# Mutating a nanobody against an Enterobacteriaceae secretion activating protein

The target was a secretion activating protein from Enterobacteriaceae, or possibly one domain of it.

Target sequence: MNPIIDGIIALEGGYVFNPKDKGGATHWGITEATARAHGYAGDMRDLTRTEAYAILEEDYWIKPGFDVISTLSWPVSFELCDAAVNIGAYHPSAWLQRWLNVFNHEGKRYPDIHVDGNIGPRTLAALEHYLVRRGQEGEAVLVKALNCSQGEYYLNVAEKTTTTNNLFMAGLRIE

Starting nanobody, numbered sequentially along the chain: DVQLVESGGGLVQPGGSLRLSCAASESDFRLSFMAWYRQGPGEQRELVAVIGPLGGTDYADSVKGRFTISRDNAKNMVYLLMSNLRPEDTAVYYCNRWDGGPWGQGTQVTVSS

Modelled complex:
């Protein structure tokens, strides 16, 4: 069970439809477009909590590889997923790769990995080596580093979108 | 219920080798970082080696190049191969989860000069 996904479902709750909203109907935090992309053909009012959970889990936990990260570190996987539900998985995954490169003692502990935003065997090996070396203290440092990257990302978005205070405030709430 | 059983210790001459074994319960082993520790006479317990669930390892500087930690996930076993043993390696050796837990009785390694 992923508490981030459960939290989305709990907060979004009910069926919402605003004719002026480009996203269409929403239920459990799932837009109609997303539900259709996952093969759901029914009425959005009838989308079950279990179906919504499976859709969100596939997009924000399994496809990005955060489920595999969680076998090494639940706190790191949680932080990545928390960022990804708001901004997609590319940036959080790339931040992880960049911080692992920074923390490898110029390659002495493990080699630099390719920063491509795809969590594969090389990223997993680097994370494992980081954790066997640094333990729980290093785990906490890595989570804080990811939070710093997220904060910088939202600051940059706010600076570029001078008229869009709504996006900036939404990002801060999720942080 | 957690049970860690260390074995394989003994008396050995300097330069010799020993292989320690740690049997762990299935529930504690599969997703855990596992470690070997040692405690010499009058000393605090110290970390010797760590192995992650995917097989990545790290070692204390004092044992690098001489000790090898390994695991067999199918058998819920962790091993420590000790080579080129020195008198300062004399200690009771323990295995445990990296994040802690109940200690077993350990296995005595004695390297006589």
């Amino acid at each position: 069970m992923n508490p981030i996904i459960d939290g989305i479902i709990a907060l979004e709750g009910g069926y919402v439809f605003n004719p002026k909203d480009k996203g269409g109907a929403t239920h459990w935090g799932i837009t109609e477009a997303t539900a259709r992309a996952h093969g759901y053909a029914g009425d959005m009012r009838d989308l079950t909590r279990t179906e919504a959970y499976a859709i969100l889990e596939e997009d924000y936990w399994i496809k990005p590889g955060f489920d595999v990260i969680s076998t090494l570190s639940w706190p790191v996987s949680f932080e990545l997923c928390d960022a990804a539900v708001n901004i997609g998985a590319y940036h959080p995954s790339a931040w992880l790769q960049r911080w692992l490169n920074v923390f490898n003692h110029e390659g002495k502990r493990y080699p630099d990995i390719h920063v491509d935003g795809n969590i594969g065997p090389r990223t997993l090996a680097a994370l494992e080596h980081y954790l066997v070396r640094r333990g729980q203290e290093g785990e906490a440092v890595l989570v804080k580093a990811l939070n710093c990257s997220q904060g910088e990302y939202y600051l940059n978005v706010a600076e570029k979108t001078t008229t869009t205070n709504n996006l900036f405030m939404a990002g801060l709430r999720i942080e | 219920d957690v049970q860690l059983v260390e074995s394989g210790g003994g008396l050995v001459q300097p330069g010799g080798s020993l292989r320690l074994s740690c049997a762990a319960s299935e529930s504690d082993f599969r997703l855990s970082f596992m470690a070997w520790y040692r405690q010499g006479p009058g000393e605090q317990r110290e970390l010797v080696a760590v192995i992650g669930p995917l097989g990545g390892t790290d070692y204390a500087d004092s044992v690098k190049g001489r000790f090898t930690i390994s695991r067999d996930n199918a058998k819920n076993m962790v091993y420590l191969l000790m080579s080129n043993l020195r008198p300062e390696d004399t200690a009771v050796y323990y295995c445990n989860r990296w994040d802690g837990g109940p200690w077993g009785q350990g296995t005595q390694v004695t390297v006589s000069s």

Every structure and binding outcome described here was computed rather than measured.

## L54R + W98Y

In the starting nanobody, our first reference, Leu54 in CDR2 lay against the target's Leu72 and Glu128, with a backbone hydrogen bond to the latter. Trp98 in CDR3 rested on target Gly135. After L54R + W98Y, predicted affinity decreased, and the candidate was dropped. No reliable pose emerged, so neither mutation could be singled out.

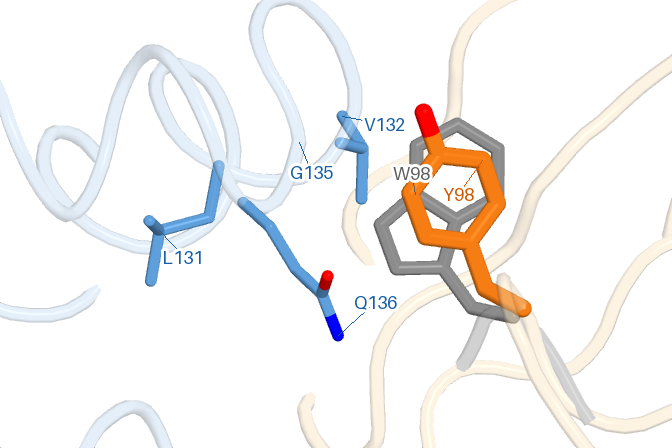
W98Y overlaid on the reference pose near Leu131, Val132, Gly135 and Gln136, with the old side chain gray, the new one orange and the target blue. Here and below, any dashes link polar atoms that lie close in one sampled model; the description keeps to bonds found in a majority of the models.

## L54Y

This candidate changed only Leu54, the binder residue lying against Leu72 and Glu128. Our model suggested that L54Y greatly enhanced recognition of the target, and it became the reference. Tyr54 kept leucine's contacts and also reached Thr71, packing against it and forming a hydrogen bond. The site probably suits a ring that covers Leu72 while presenting a polar tip to the threonine.

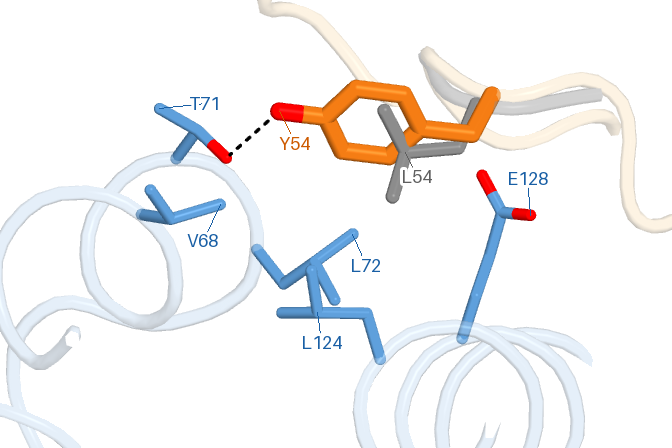
L54Y with target Val68, Thr71, Leu72, Leu124 and Glu128.

## L31F + D99S

Leu31 in CDR1 touched target Thr71, while Asp99 in CDR3 only grazed Gln136. The computed verdict on L31F + D99S was a gain, and both mutations were carried forward. Phe31 still sat against Thr71, and Ser99 had no consistent partner. A broader ring or the removal of a peripheral charge may have helped, but the contacts did not explain the improvement.

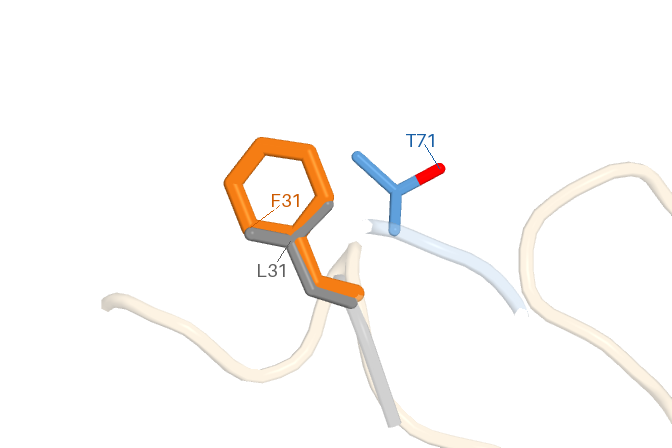
L31F beside target Thr71.

## G56A + W98Y

Gly56 in CDR2 made a backbone hydrogen bond to target Glu128, and Trp98 now leaned on Leu131, Val132 and Gly135. The G56A + W98Y candidate's predicted affinity was higher than that of the reference, which it replaced.

Ala56 kept its hydrogen bond and added packing against Glu128, His129 and Val132, as though its methyl filled a small gap along the helix. Tyr98 gave up Leu131 but hydrogen-bonded to the backbone of Val132, and the binder's Phe33 picked up contact with Glu128. Either mutation could have supplied the gain.

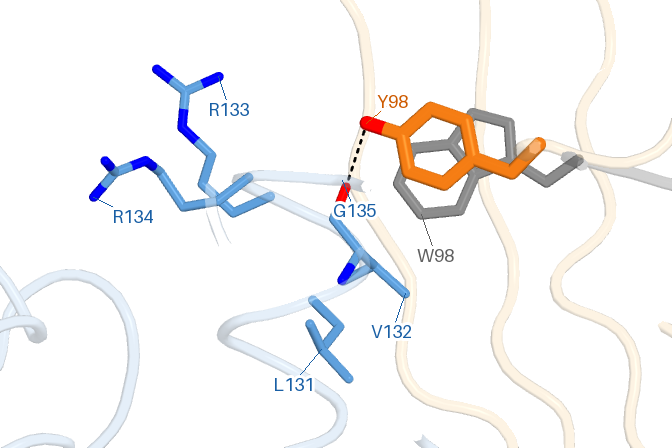
W98Y with the target stretch from Leu131 to Gly135.

## Y98V + S99H

Besides its hydrogen bond, Tyr98 packed against target Val132 and Gly135, whereas Ser99 just brushed Gln136. The modelled interface after Y98V + S99H was plausibly less stable, so the reference stood. His99 settled against Gln136, but Val98 had no lasting contact with the target. Valine was probably too short to reach the helix end, and it has no side-chain donor for a backbone carbonyl.

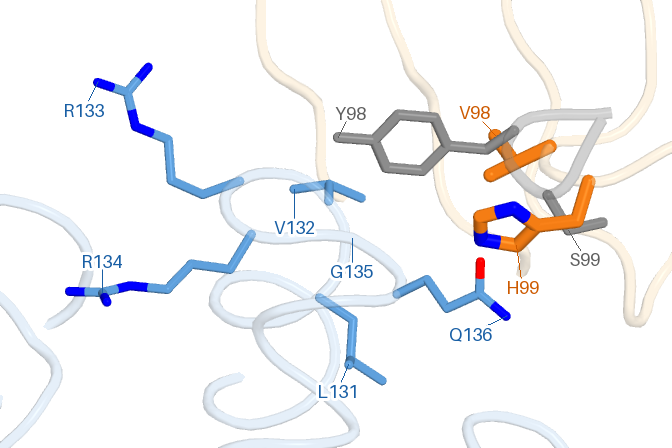
Y98V + S99H with target Leu131 through Gln136.

## G55E

Gly55 in CDR2 hydrogen-bonded to target Glu128 through its backbone. The G55E candidate was predicted to bind on a par with the reference and was not adopted. Glu55 kept that bond and added nothing. Its carboxylate presumably pointed into solvent, which would explain why an acid was tolerated so near Glu128.

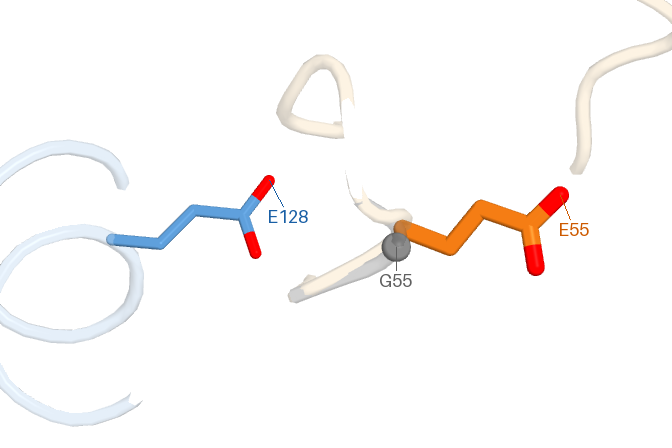
G55E beside target Glu128.

## P53I + Y98R

Pro53 in CDR2 rested on target Leu72, and Tyr98 supplied both packing and a hydrogen bond at Val132. With P53I + Y98R, computed affinity fell below that of the reference, which was retained. Ile53 made a backbone hydrogen bond to Glu128 but left Leu72, and the binder's Phe31 lost Thr71. Arg98 bonded to the backbones of Val132 and Arg133 without tyrosine's packing. The extra hydrogen bonds apparently could not repay the lost surface contact.

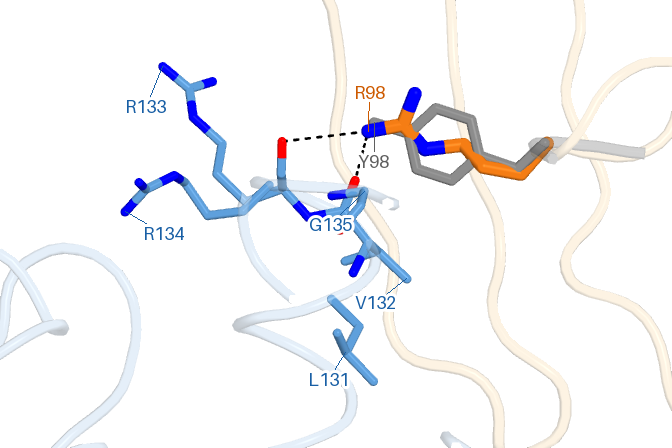
Y98R with target Leu131 through Gly135.

## F33M + G52A

Phe33 in CDR1 spanned target Leu72, Glu128, Leu131 and Val132, while Gly52 in CDR2 made only glancing contact with Glu128 and Val132. Our model suggested that F33M + G52A severely hindered recognition, and the pair was discarded.

Met33 reached only Leu131 and Val132, and Ala52 pressed against Glu128. Two of the binder's hydrogen bonds disappeared: Tyr54 to Thr71 and Gly55 to Glu128. The new methyl may have nudged CDR2 out of place, though losing the ring could have mattered as much.

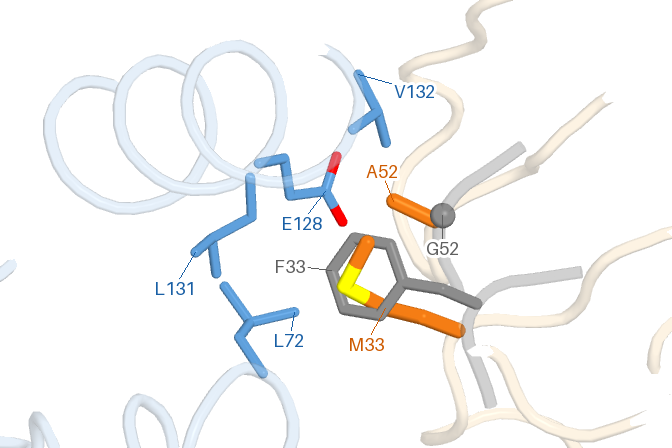
F33M + G52A with target Leu72, Glu128, Leu131 and Val132.

## D58P

Asp58 in CDR2 packed against target Val132 and Arg133 and formed a salt bridge with the arginine. The computed verdict on D58P was a heavy loss, leaving the reference unchanged. The candidate could not be placed on the target with confidence. Proline removes the charge that paired with Arg133 and may also distort the strand, so both effects were plausible causes.

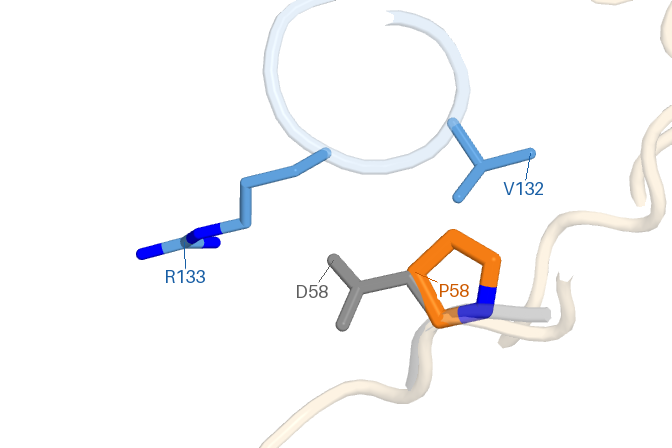
D58P overlaid on the reference pose, with target Val132 and Arg133.

## G52L + Y98I

Gly52 sat at the edge of contact with target Glu128 and Val132, and Tyr98 lay over Val132 and Gly135. The G52L + Y98I candidate's predicted affinity was far lower than the reference's, and it was set aside. There was no trustworthy pose to inspect. Leucine may have crowded the helix, and isoleucine could not offer tyrosine's hydrogen bond, but their effects were inseparable.

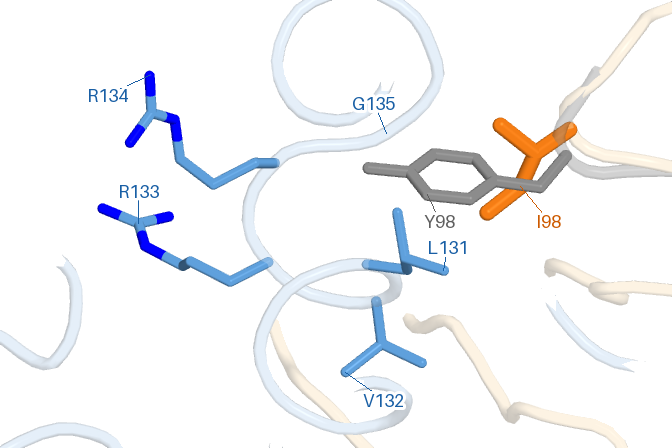
Y98I overlaid on the reference pose, with target Leu131 through Gly135.

## Y54W

Tyr54 packed against target Thr71, Leu72 and Glu128, hydrogen-bonding to Thr71 and, through its backbone, to Glu128. After Y54W the modelled interface was plausibly less stable, so tyrosine stayed. Trp54 preserved both bonds and reached Val68 and Leu124, although it no longer packed against Thr71. The wider contacts did not account for the decline; perhaps the indole fitted less snugly beside the threonine.

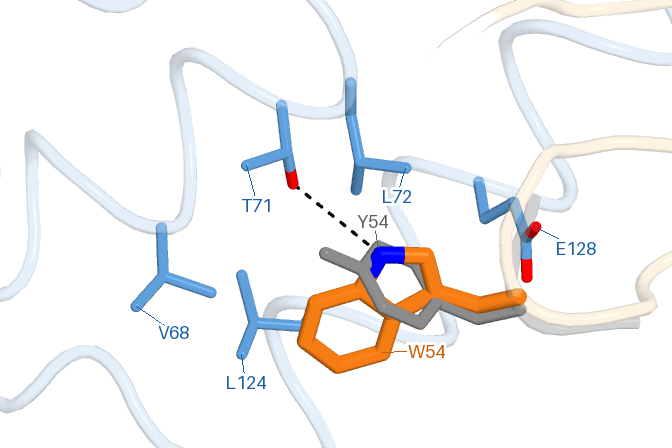
Y54W with target Val68, Thr71, Leu72, Leu124 and Glu128.

## G55H

Gly55's only link to the target was its backbone bond to Glu128. The G55H candidate was expected to bind about as well as the reference, which remained in place. His55 kept the bond, and neighbouring Tyr54 gained a contact with target Leu124. Together with G55E, this suggested that position 55 worked through its main chain.

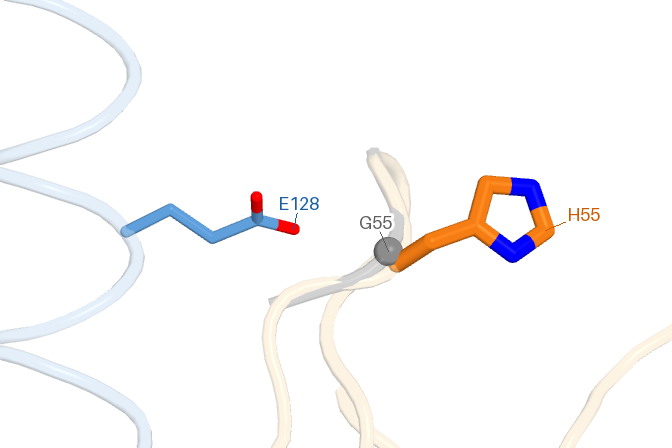
G55H beside target Glu128.

## G52K

Here Gly52, which scarcely met target Glu128 and Val132, was mutated alone. Predicted affinity dropped sharply after G52K, and glycine was kept. No dependable pose was found, even though lysine might in principle pair with Glu128. Every candidate with a side chain here had fared much worse, so the glycine's sparse contacts probably concealed a tight space or a backbone shape that required it.

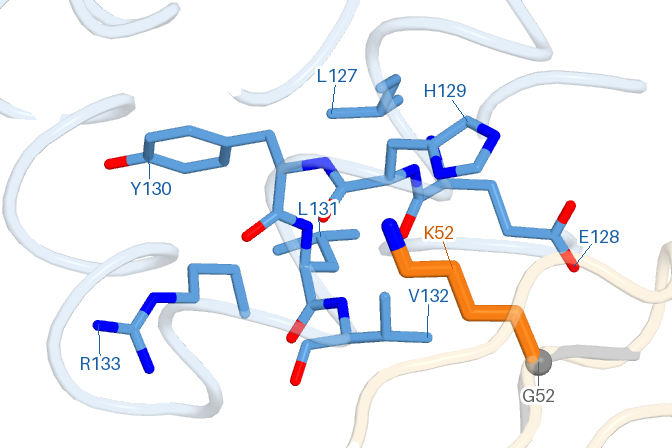
G52K overlaid on the reference pose, with target Leu127 through Arg133.

## F31D + D58F

Phe31 rested on target Thr71, and Asp58 held the salt bridge to Arg133. Our model suggested that F31D + D58F badly impaired recognition, and neither mutation was retained. The binding geometry was too uncertain to interpret. Losing Asp58 again accompanied a large decline, consistent with an important salt bridge, but exchanging the ring at 31 for a charge may have contributed.

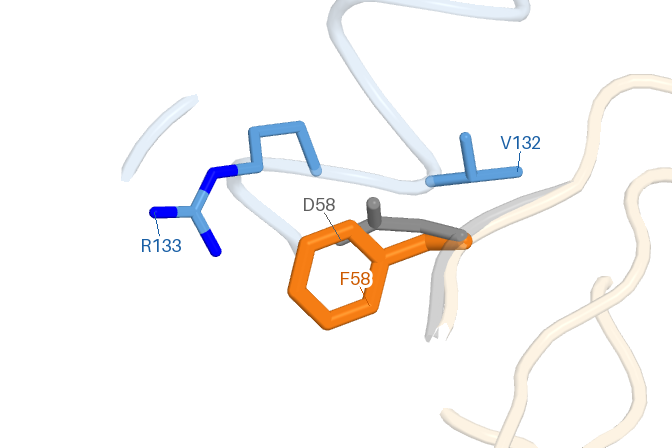
D58F overlaid on the reference pose, with target Val132 and Arg133.

## Y54L + Y98K

Both binder tyrosines combined packing with a hydrogen bond, Tyr54 at target Thr71 and Tyr98 at Val132. The computed verdict on Y54L + Y98K was a large loss, so the reference held. Leu54 returned to its original contacts with Leu72 and Glu128, giving up Thr71, while Lys98 only skimmed Gly135. Undoing L54Y probably explained much of this, though lysine also failed to replace tyrosine's contacts.

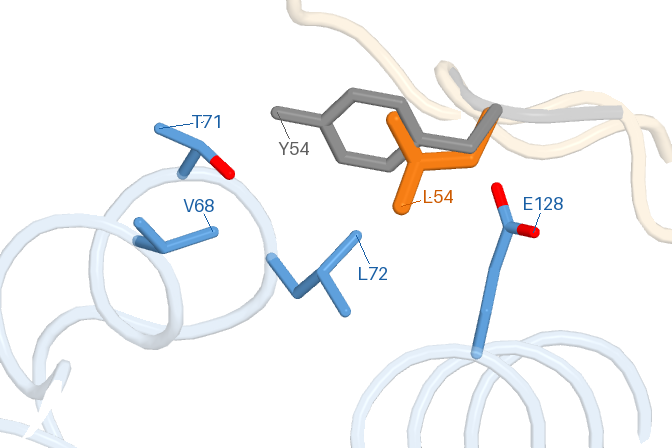
Y54L with target Val68, Thr71, Leu72 and Glu128.

## F33I + Y54H

Phe33 bridged target Leu72 and the helix carrying Glu128, Leu131 and Val132, while Tyr54 covered Thr71, Leu72 and Glu128. The F33I + Y54H candidate was predicted to bind far more weakly than the reference and was not kept.

Ile33 touched only Leu131 and Val132. His54 gained a further hydrogen bond to Glu128 but abandoned Thr71 and Leu72. New contacts from the binder's Pro53 to Glu128 and Ser99 backbone to Gln136 apparently could not compensate for both mutated residues leaving Leu72.

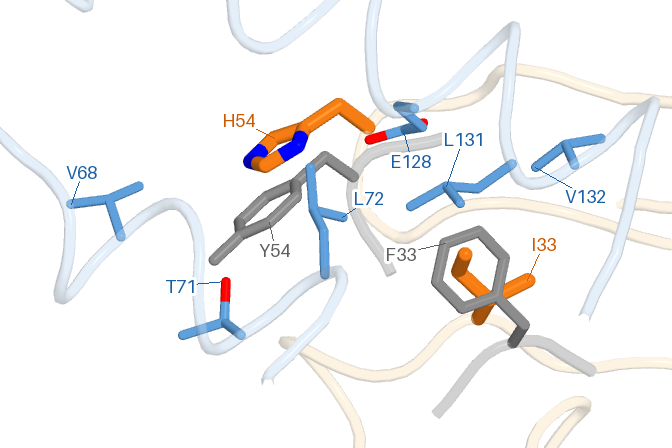
F33I + Y54H with target Val68, Thr71, Leu72, Glu128, Leu131 and Val132.

## What the predictions favored at this target

The best design came from the fourth candidate and carried L31F + L54Y + G56A + W98Y + D99S. It had a confidently modelled interface and was predicted to bind far better than the starting nanobody.

Final sequence: DVQLVESGGGLVQPGGSLRLSCAASESDFRFSFMAWYRQGPGEQRELVAVIGPYGATDYADSVKGRFTISRDNAKNMVYLLMSNLRPEDTAVYYCNRYSGGPWGQGTQVTVSS

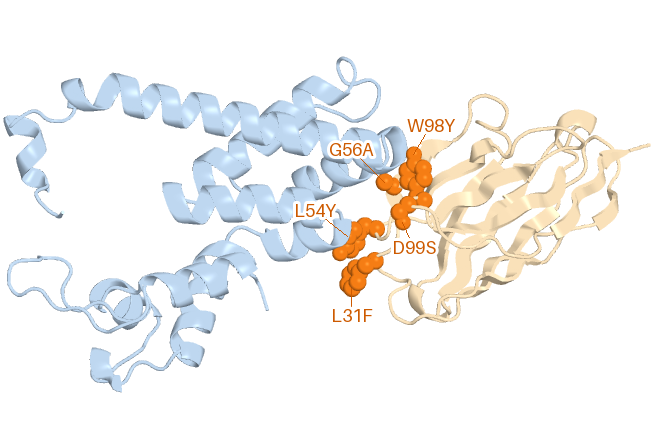
The final complex, with the target pale blue, the binder pale orange and the side chains that differ from the start as orange spheres.

The predictions favored a binder that spanned two helical patches, Thr71–Leu72 and Glu128–Arg133. The clearest preference was for tyrosine at binder position 54, covering Leu72 and hydrogen-bonding to Thr71. Phe33 bridged the patches, with Phe31 on Thr71, Pro53 on Leu72 and Val50 on Val132. The backbone of residues 54 to 56 held Glu128, with alanine fitting at 56 and position 55 tolerating glutamate or histidine. Asp58 supplied an acid for Arg133, and Tyr98 offered both a ring and a hydrogen bond at the helix end, although the evidence at 31, 33, 53, 56 and 98 came only from paired mutations.

The changes to avoid, by these predictions, were adding a side chain at 52, removing the acid at 58, replacing the rings at 33 or 98 with non-aromatic residues, and enlarging Tyr54 to tryptophan. Extra polar contacts did not appear to make up for lost packing on Leu72 and Val132.